Engineer: The target is the arginine repressor from Streptococcus: MEDALIMLKPVQNQVILKTLPGLTQSFGSILDSMQLVEITATVCGDDTCLIICKDNETAVKCFEHLCYYTPPFFFCNE

The starting antibody Fv, numbered sequentially along each chain, is: VH: QVQLVQSGAEVKKPGESVKVSCKASGYTSTGYKMHWVRQAPGQGLEWMGWIIIANGLTQYNEKFKGRVTITADKSTSTAYMELSSLRSEDTAVYYCARYTLSNSYWGQGTTVTVSS VL: DIQMTQSPSSLSASVGDRVTITCKASQNILIFLAWYQQKPGKAPKLLISSATNLQSGVPSRFSGSGSGTDFTLTISSLQPEDFATYFCQQLLRIPVTFGQGTKVEIK

The predicted pose of the binder on its target:
Amino acid sequence: MEDALIMLKPVQNQVILKTLPGLTQSFGSILDSMQLVEITATVCGDDTCLIICKDNETAVKCFEHLCYYTPPFFFCNE
Amino acid sequence: QVQLVQSGAEVKKPGESVKVSCKASGYTSTGYKMHWVRQAPGQGLEWMGWIIIANGLTQYNEKFKGRVTITADKSTSTAYMELSSLRSEDTAVYYCARYTLSNSYWGQGTTVTVSS
Amino acid sequence: DIQMTQSPSSLSASVGDRVTITCKASQNILIFLAWYQQKPGKAPKLLISSATNLQSGVPSRFSGSGSGTDFTLTISSLQPEDFATYFCQQLLRIPVTFGQGTKVEIK
Repeated sequence: MEDALIMLKPVQNQVILKTLPGLTQSFGSILDSMQLVEITATVCGDDTCLIICKDNETAVKCFEHLCYYTPPFFFCNE
Repeated sequence: QVQLVQSGAEVKKPGESVKVSCKASGYTSTGYKMHWVRQAPGQGLEWMGWIIIANGLTQYNEKFKGRVTITADKSTSTAYMELSSLRSEDTAVYYCARYTLSNSYWGQGTTVTVSS
Repeated sequence: DIQMTQSPSSLSASVGDRVTITCKASQNILIFLAWYQQKPGKAPKLLISSATNLQSGVPSRFSGSGSGTDFTLTISSLQPEDFATYFCQQLLRIPVTFGQGTKVEIK
């Protein structure tokens, strides 16, 4: 991968949001504005947010919602 | 280098349909949204919808009210846009486009002319 | 939807003039704005990404500034080859939306 990627990936009951360092708070704000019912909690570090859902099925639905609503340049990594 | 190559120009009559293809090549990833945008003569750009080639998820601009269908063939990294019930105001150049944080990639455009 | 409003819609200027085109978003789009140049019969050409990042191969006379809702494309010394239409595009939210464009004519 030749570029830094901003991406989403479902893993178990979570959706991983990988960003560039320094952009996590911006995307965290976008996530908060979406008010998705699938999201139980989020934990954000410097370049990664863990989006926690109640179960694996909910995480897949959350991933699809996020791919649908997020900025055009997100990579949706199944 | 990402390249987007579109199918050739089309001449159609009102009421017909057109299907435009967009093949992605180079260092492409099918997990990015492939967007369709059109531009009528002398007009601005108008977003039509997107598809994620890897999983088939789509979103459409409601302005087209179900006349647009976007599909993909994952094995060839090709997206297709079909516009049905064509009208003269659908005469435009149709582009596929892919965005990353630092770049945008555009197909060469496909001219669709709708005339009786 | 985020509406993008460009001004002016057209302008005429002489070679060597400083040209300024503005783009205003109806909502905060942070830095997620692109500037394009488009010549007749051609696909749009990306000039500036993320409001300020000049693309490789684009002359340094082009620059972008702004964040939030107010953005500016500047051509410091207009050249004859800069005759084109310029437009902005927001990339924060779907639907992706574009400014109406600014036609730049050389006197």

Analyst: All structures and binding effects here are inferred by computation rather than observed.

Engineer: The first trial is heavy S102N. How does it fare?

Analyst: It is predicted to be advantageous and becomes the current lead. In CDR-H3, heavy Ser102 has no stable target contact, while the longer asparagine just reaches target Ala4. So faint a touch hardly explains the gain.

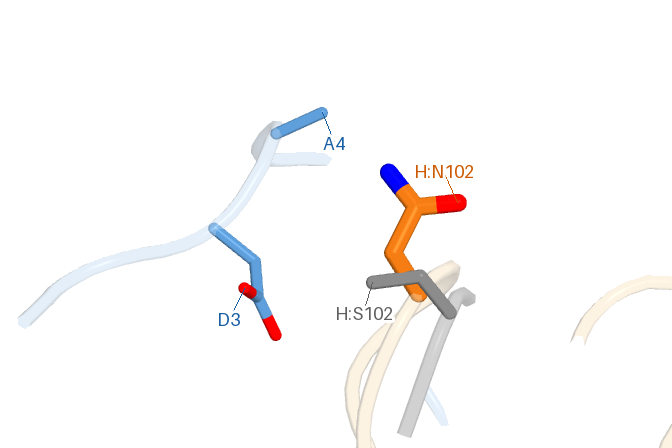
Heavy S102N near target Asp3 and Ala4, with the old side chain gray, the new one orange and target residues blue. Each close-up shows one of several predicted models, with close polar atoms joined by dashes; some don't hold up in repeat predictions, and the text doesn't count them.

Engineer: What about heavy G31S+Y32W+Y99N with light F32Y?

Analyst: The set is predicted to be severely damaging, with no reliable pose. In the current lead, heavy Gly31 hydrogen-bonds backbone to backbone with target Cys76. Heavy Tyr32, heavy Tyr99 and light Phe32 together cover target Phe27, Pro72, Phe73 and Phe75. No single edit can be blamed.

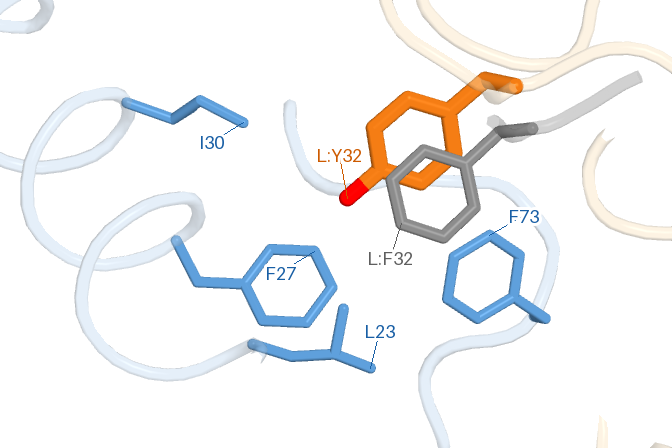
Light F32Y, laid onto the earlier pose, near target Phe27 and Phe73.

Engineer: And heavy A54R+T58K with light L92M+I94F?

Analyst: These are predicted to be advantageous, and all four carry forward. In CDR-H2, heavy Arg54 hydrogen-bonds to target Asn77, where alanine had no lasting contact, and heavy Lys58 turns a faint touch on target Tyr68 into a backbone hydrogen bond. In CDR-L3, light Met92 stays on target Ile30, while light Phe94 keeps target Pro72 and adds Tyr68. The larger ring plausibly spans both, though the credit cannot be divided.

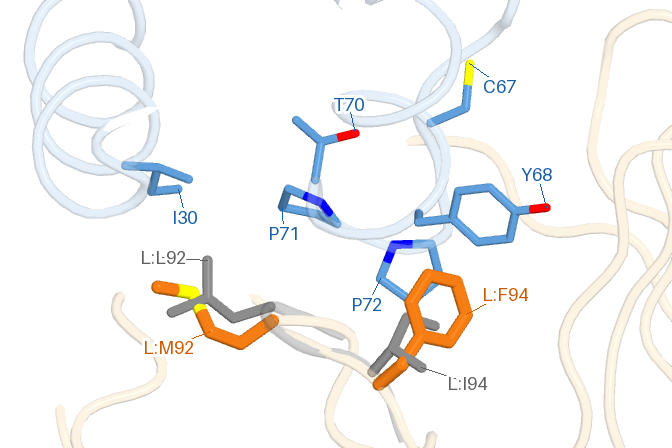
Light I94F+L92M with target Ile30, Tyr68 and Pro72.

Engineer: How does heavy Q59V+Y99I+L101D compare?

Analyst: It is predicted to be damaging. The pose shifts: heavy residue 59 moves from target Tyr68 to Tyr69, and heavy Ile99 settles on target Phe75. Heavy Asp101 bonds to the backbone of target Leu5 and Ile6 but loses leucine's contact with Phe73. Heavy Gly31 also loses its bond to target Cys76, so the new bonds may not repay what is displaced.

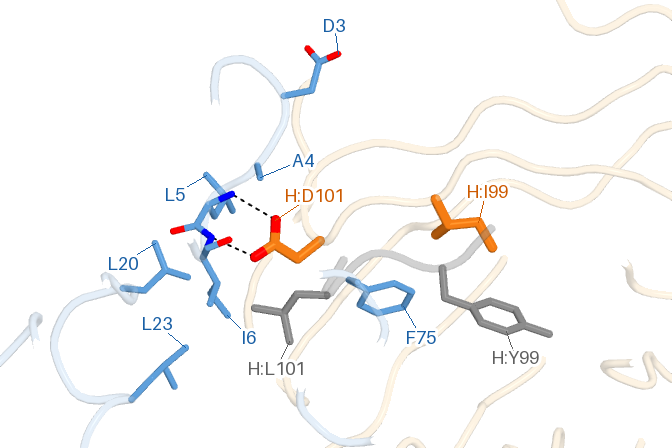
Heavy L101D+Y99I near target Leu5, Ile6 and Phe75.

Engineer: What happens with heavy S29Y+N55L+N103K?

Analyst: The trio is predicted to be advantageous and joins the current lead. Heavy Tyr29 in CDR-H1 keeps target Phe75 and adds Leu5. Heavy Leu55 rests against target Phe63, Cys76 and Glu78, where asparagine only brushed Phe63 and Glu78. Heavy Lys103 trades a hydrogen bond with target Asp3 for one to the Met1 backbone, while still touching Asp3. Fuller nonpolar coverage may help, but no edit is isolated.

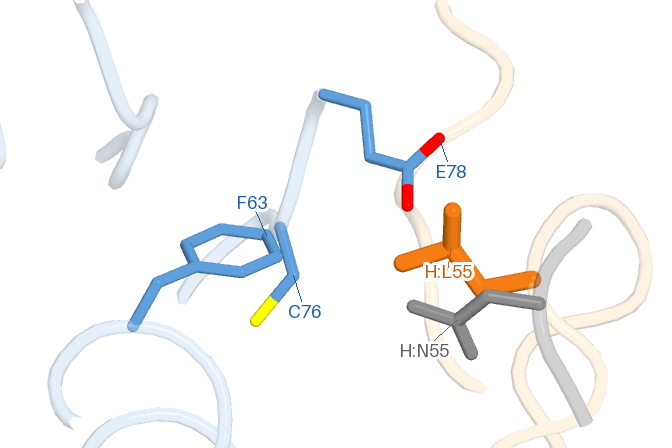
Heavy N55L with target Phe63, Cys76 and Glu78.

Engineer: Next is heavy Y29K with light L30N+L54Y+L91W.

Analyst: This is predicted to be strongly damaging. Heavy Lys29 gives up target Leu5, and light Asn30 grazes target Ser29 instead of Ser26 and Ile30. Light Tyr54 reaches target Leu23, and light Trp91 adds target Phe27 and Pro71 to Pro72 and Phe73. However, the pose shifts and heavy Lys58 loses its bond to target Tyr68. The added bulk may disturb the fit.

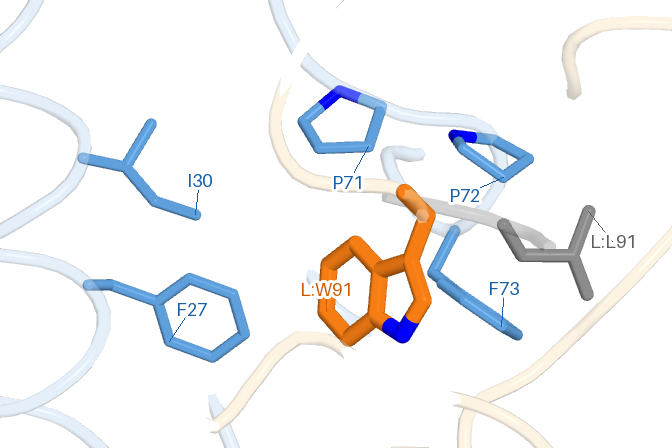
Light L91W among target Phe27, Pro71, Pro72 and Phe73.

Engineer: And light N53L alone?

Analyst: It is predicted to be tolerated, with no real change, so the current lead stays. Both side chains lie against target Met1 from CDR-L2, although heavy Asn102 loses a bond to the target's Glu2 backbone. This spot seems to accept polar or nonpolar residues.

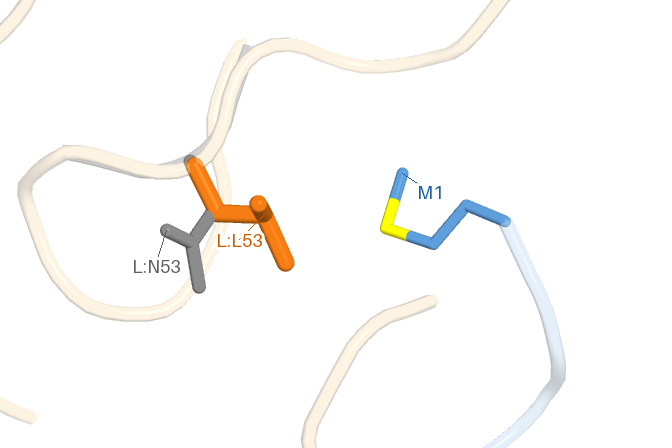
Light N53L beside target Met1.

Engineer: What does heavy L57M do?

Analyst: It too is predicted to be tolerated, and is not adopted. Methionine keeps leucine's contacts with target Glu64 and Cys67 and adds Tyr68, without evident benefit. Either nonpolar side chain appears to suit this helix face.

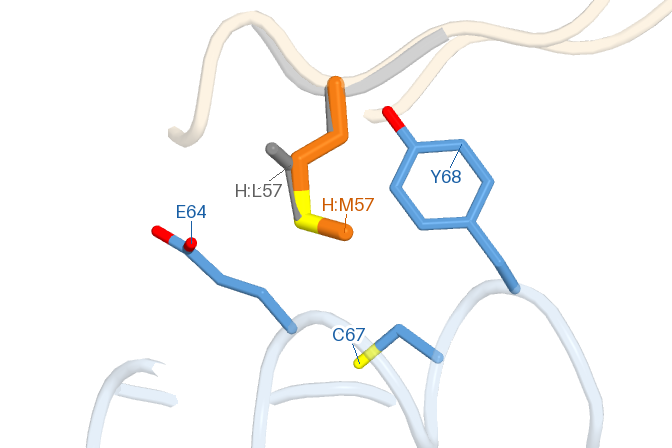
Heavy L57M with target Glu64, Cys67 and Tyr68.

Engineer: How about heavy W50A?

Analyst: That edit is predicted to be severely damaging. The CDR-H2 tryptophan lies against target Tyr68, whereas alanine keeps no stable contact. Heavy Lys58 also loses its bond to that tyrosine, suggesting that the broad ring supports neighboring contacts too.

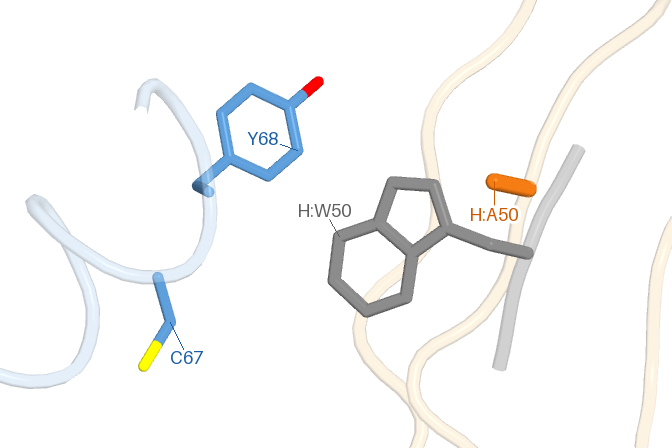
Heavy W50A near target Cys67 and Tyr68.

Engineer: And light L91F?

Analyst: It is predicted to be very damaging, although both residues contact target Pro72 and Phe73. Elsewhere, heavy Lys33 loses its bond to the target's Phe74 backbone and gains one to Thr70, while heavy Arg98 leaves target Phe75. A rigid ring may fit this loop less well than branched leucine.

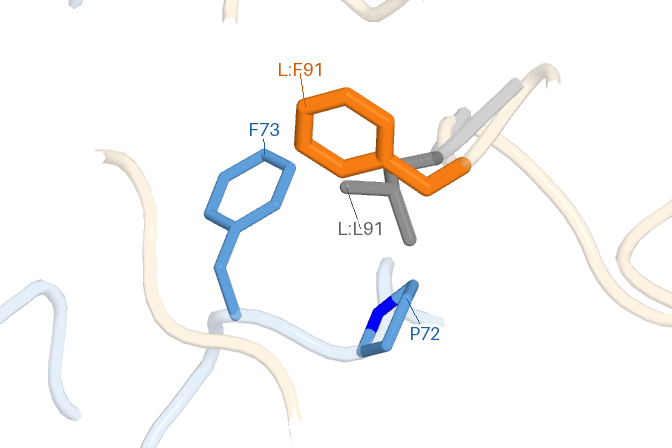
Light L91F against target Pro72 and Phe73.

Engineer: What comes of heavy G31P+K33R+K58P with light L91N?

Analyst: Together they are predicted to be severely damaging, and no dependable pose emerges. Heavy Gly31 and Lys58 bond to the target through their backbones, and proline both restricts the backbone and lacks an amide hydrogen. The set also replaces heavy Lys33, which bonds to the target backbone at Cys67 and Phe74, and makes light residue 91 polar. Any of these could contribute.

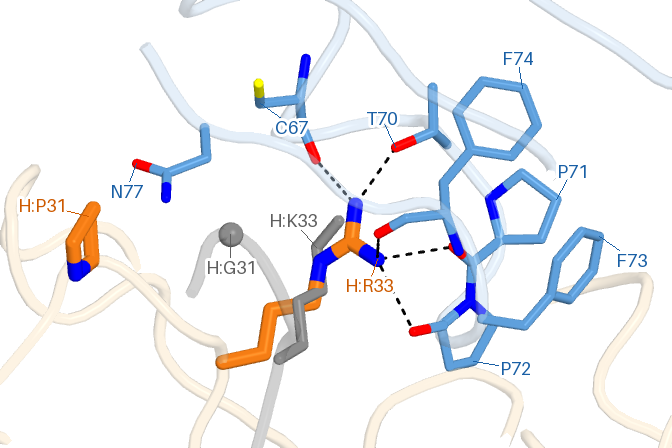
Heavy K33R+G31P near target Cys67, Phe74 and Asn77.

Engineer: How does light L54Q fare?

Analyst: It is predicted to be tolerated, leaving the current lead in place. Neither residue holds a contact with the target, which probably explains the indifference.

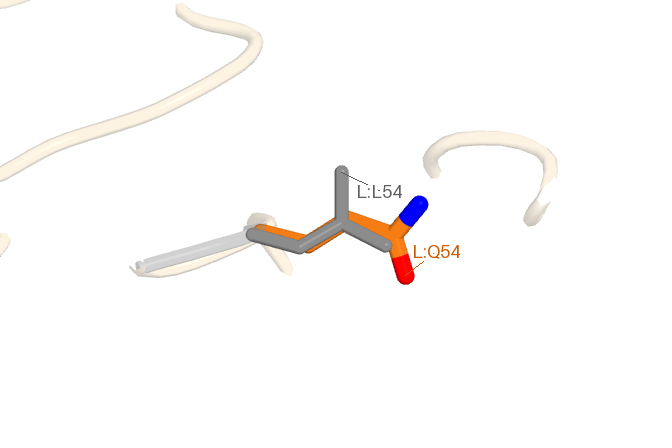
Light L54Q, with no target residue close enough to draw.

Engineer: And heavy Q59L?

Analyst: This one is predicted to be damaging. Leucine contacts target Tyr68 just as glutamine does, so local contacts do not explain it. Farther away, heavy Tyr29 loses target Leu5, and heavy Lys33 loses its bond to target Phe74.

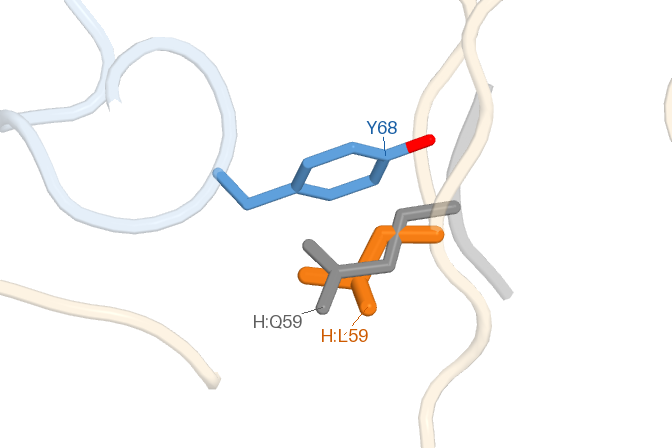
Heavy Q59L beside target Tyr68.

Engineer: What about heavy G31A+Y99N with light L30R?

Analyst: The combination is predicted to be strongly damaging and yields no trustworthy pose. Heavy Tyr99 and light Leu30 touch the target only lightly, whereas heavy Gly31 bonds to target Cys76 and Asn77. Glycine's backbone freedom may matter, but the other edits cloud that inference.

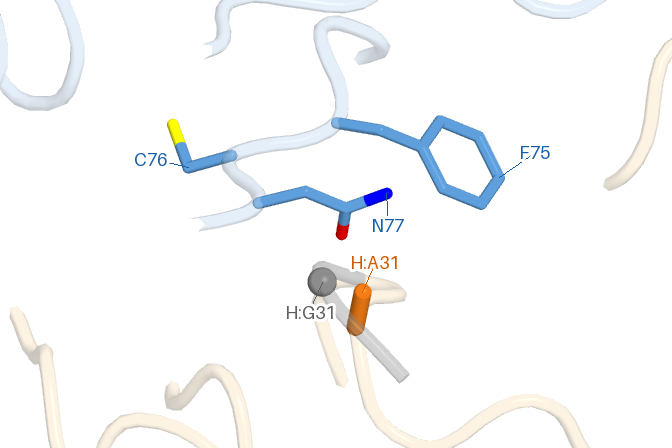
Heavy G31A, laid onto the earlier pose, near target Phe75, Cys76 and Asn77.

Engineer: Then heavy Y29P+G31L+K58G+Y99D?

Analyst: These are predicted to be severely damaging. Heavy Pro29 loses target Leu5 and Phe75, while heavy Asp99 still skims target Pro72 and Phe73. Heavy Leu31 keeps the backbone bond to target Cys76, and heavy Gly58 the one to target Tyr68. Those bonds therefore need no unique side chain, and keeping them is not enough.

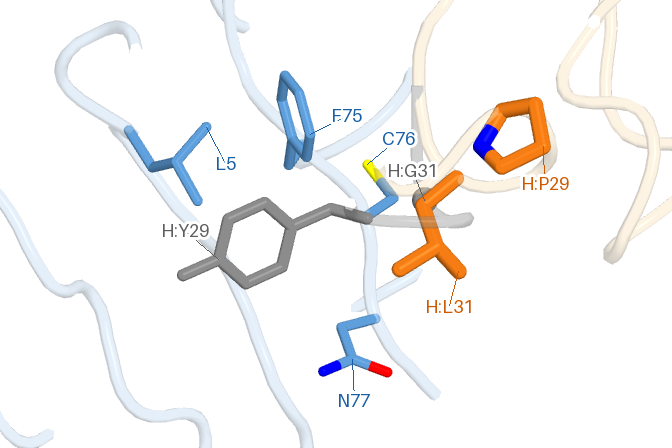
Heavy G31L+Y29P near target Leu5, Phe75 and Cys76.

Engineer: How does heavy T100I compare?

Analyst: It is predicted to be damaging. The CDR-H3 threonine hydrogen-bonds to target Asp3 and contacts Phe75, while isoleucine only grazes target Asp3 and Phe73. A new salt bridge from heavy Lys103 to target Asp3 does not compensate. A small hydroxyl-bearing residue seems to suit this acidic neighbor.

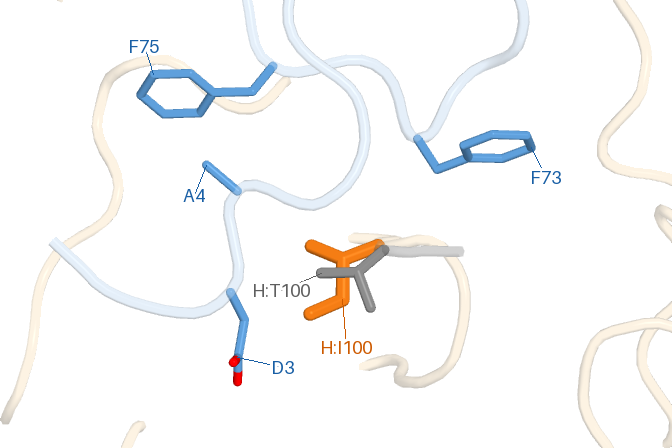
Heavy T100I near target Asp3, Phe73 and Phe75.

Engineer: And light L91H?

Analyst: Histidine is predicted to be strongly damaging here. It keeps target Pro72 but loses Phe73, and heavy Lys33 and Lys58 lose their bonds to target Phe74 and Tyr68, respectively. With phenylalanine also faring badly, leucine's shape seems to matter alongside its nonpolar character.

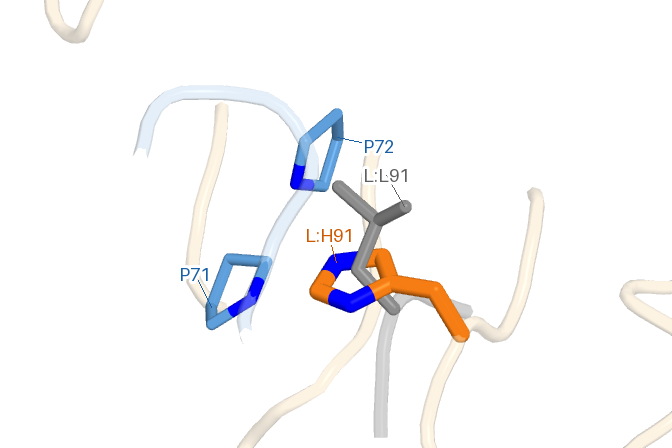
Light L91H near target Pro71 and Pro72, with the old binder laid onto the new pose.

Engineer: What does light F32M do?

Analyst: It is predicted to be damaging. Both residues contact target Phe27 and Phe73 from CDR-L1, so the contacts alone give no reason. A flat ring may fit these aromatic partners better than flexible methionine.

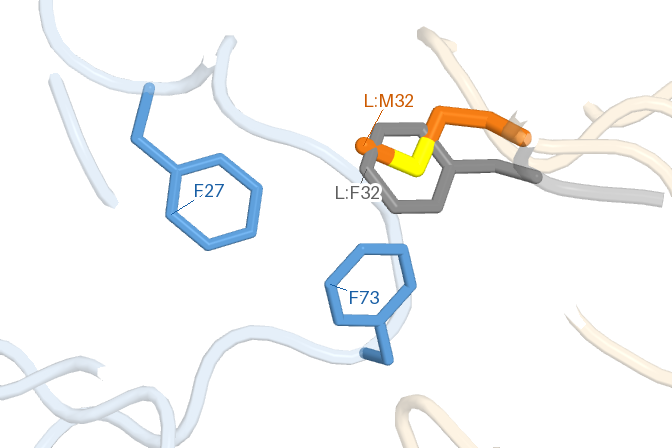
Light F32M with target Phe27 and Phe73.

Engineer: Which design is best overall?

Analyst: The one from the fifth trial, carrying heavy S29Y+A54R+N55L+T58K+S102N+N103K and light L92M+I94F. It is predicted to bind far better than the start, with a confidently modelled interface.

Its sequence is: VH: QVQLVQSGAEVKKPGESVKVSCKASGYTYTGYKMHWVRQAPGQGLEWMGWIIIRLGLKQYNEKFKGRVTITADKSTSTAYMELSSLRSEDTAVYYCARYTLNKSYWGQGTTVTVSS VL: DIQMTQSPSSLSASVGDRVTITCKASQNILIFLAWYQQKPGKAPKLLISSATNLQSGVPSRFSGSGSGTDFTLTISSLQPEDFATYFCQQLMRFPVTFGQGTKVEIK

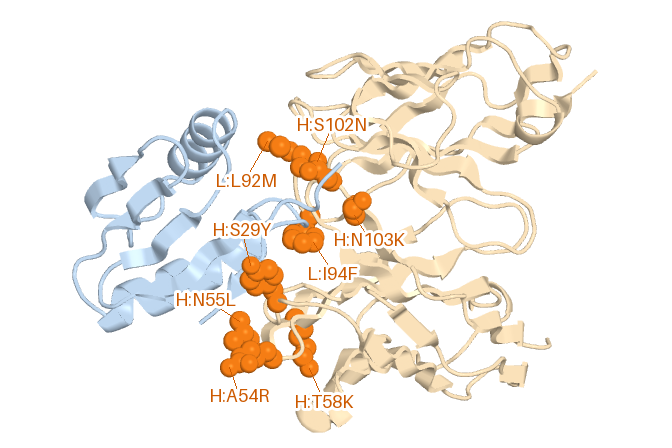
The final complex, with the target pale blue, the binder pale orange and side chains that differ from the start as orange spheres.

Engineer: What does this target want from a binder?

Analyst: The predictions favor well-fitted nonpolar coverage of target Tyr68 and the stretch from Pro72 to Cys76. Single edits support a broad ring at heavy 50, leucine at light 91, phenylalanine at light 32 and glutamine at heavy 59. Heavy Tyr29, heavy Leu55 and light Phe94 extend the coverage, though their support comes from grouped edits.

They also favor polar anchors: heavy Thr100 on target Asp3, heavy Lys33 on the target backbone, and the main-chain bonds of heavy Gly31 and Lys58. Heavy 57 and light 53 and 54 allow some variation. The predictions argue against shrinking heavy Trp50, putting rings at light 91 or removing the hydroxyl at heavy 100. Every set that replaces heavy Gly31 or Tyr99 also fares worse, although neither is tested alone.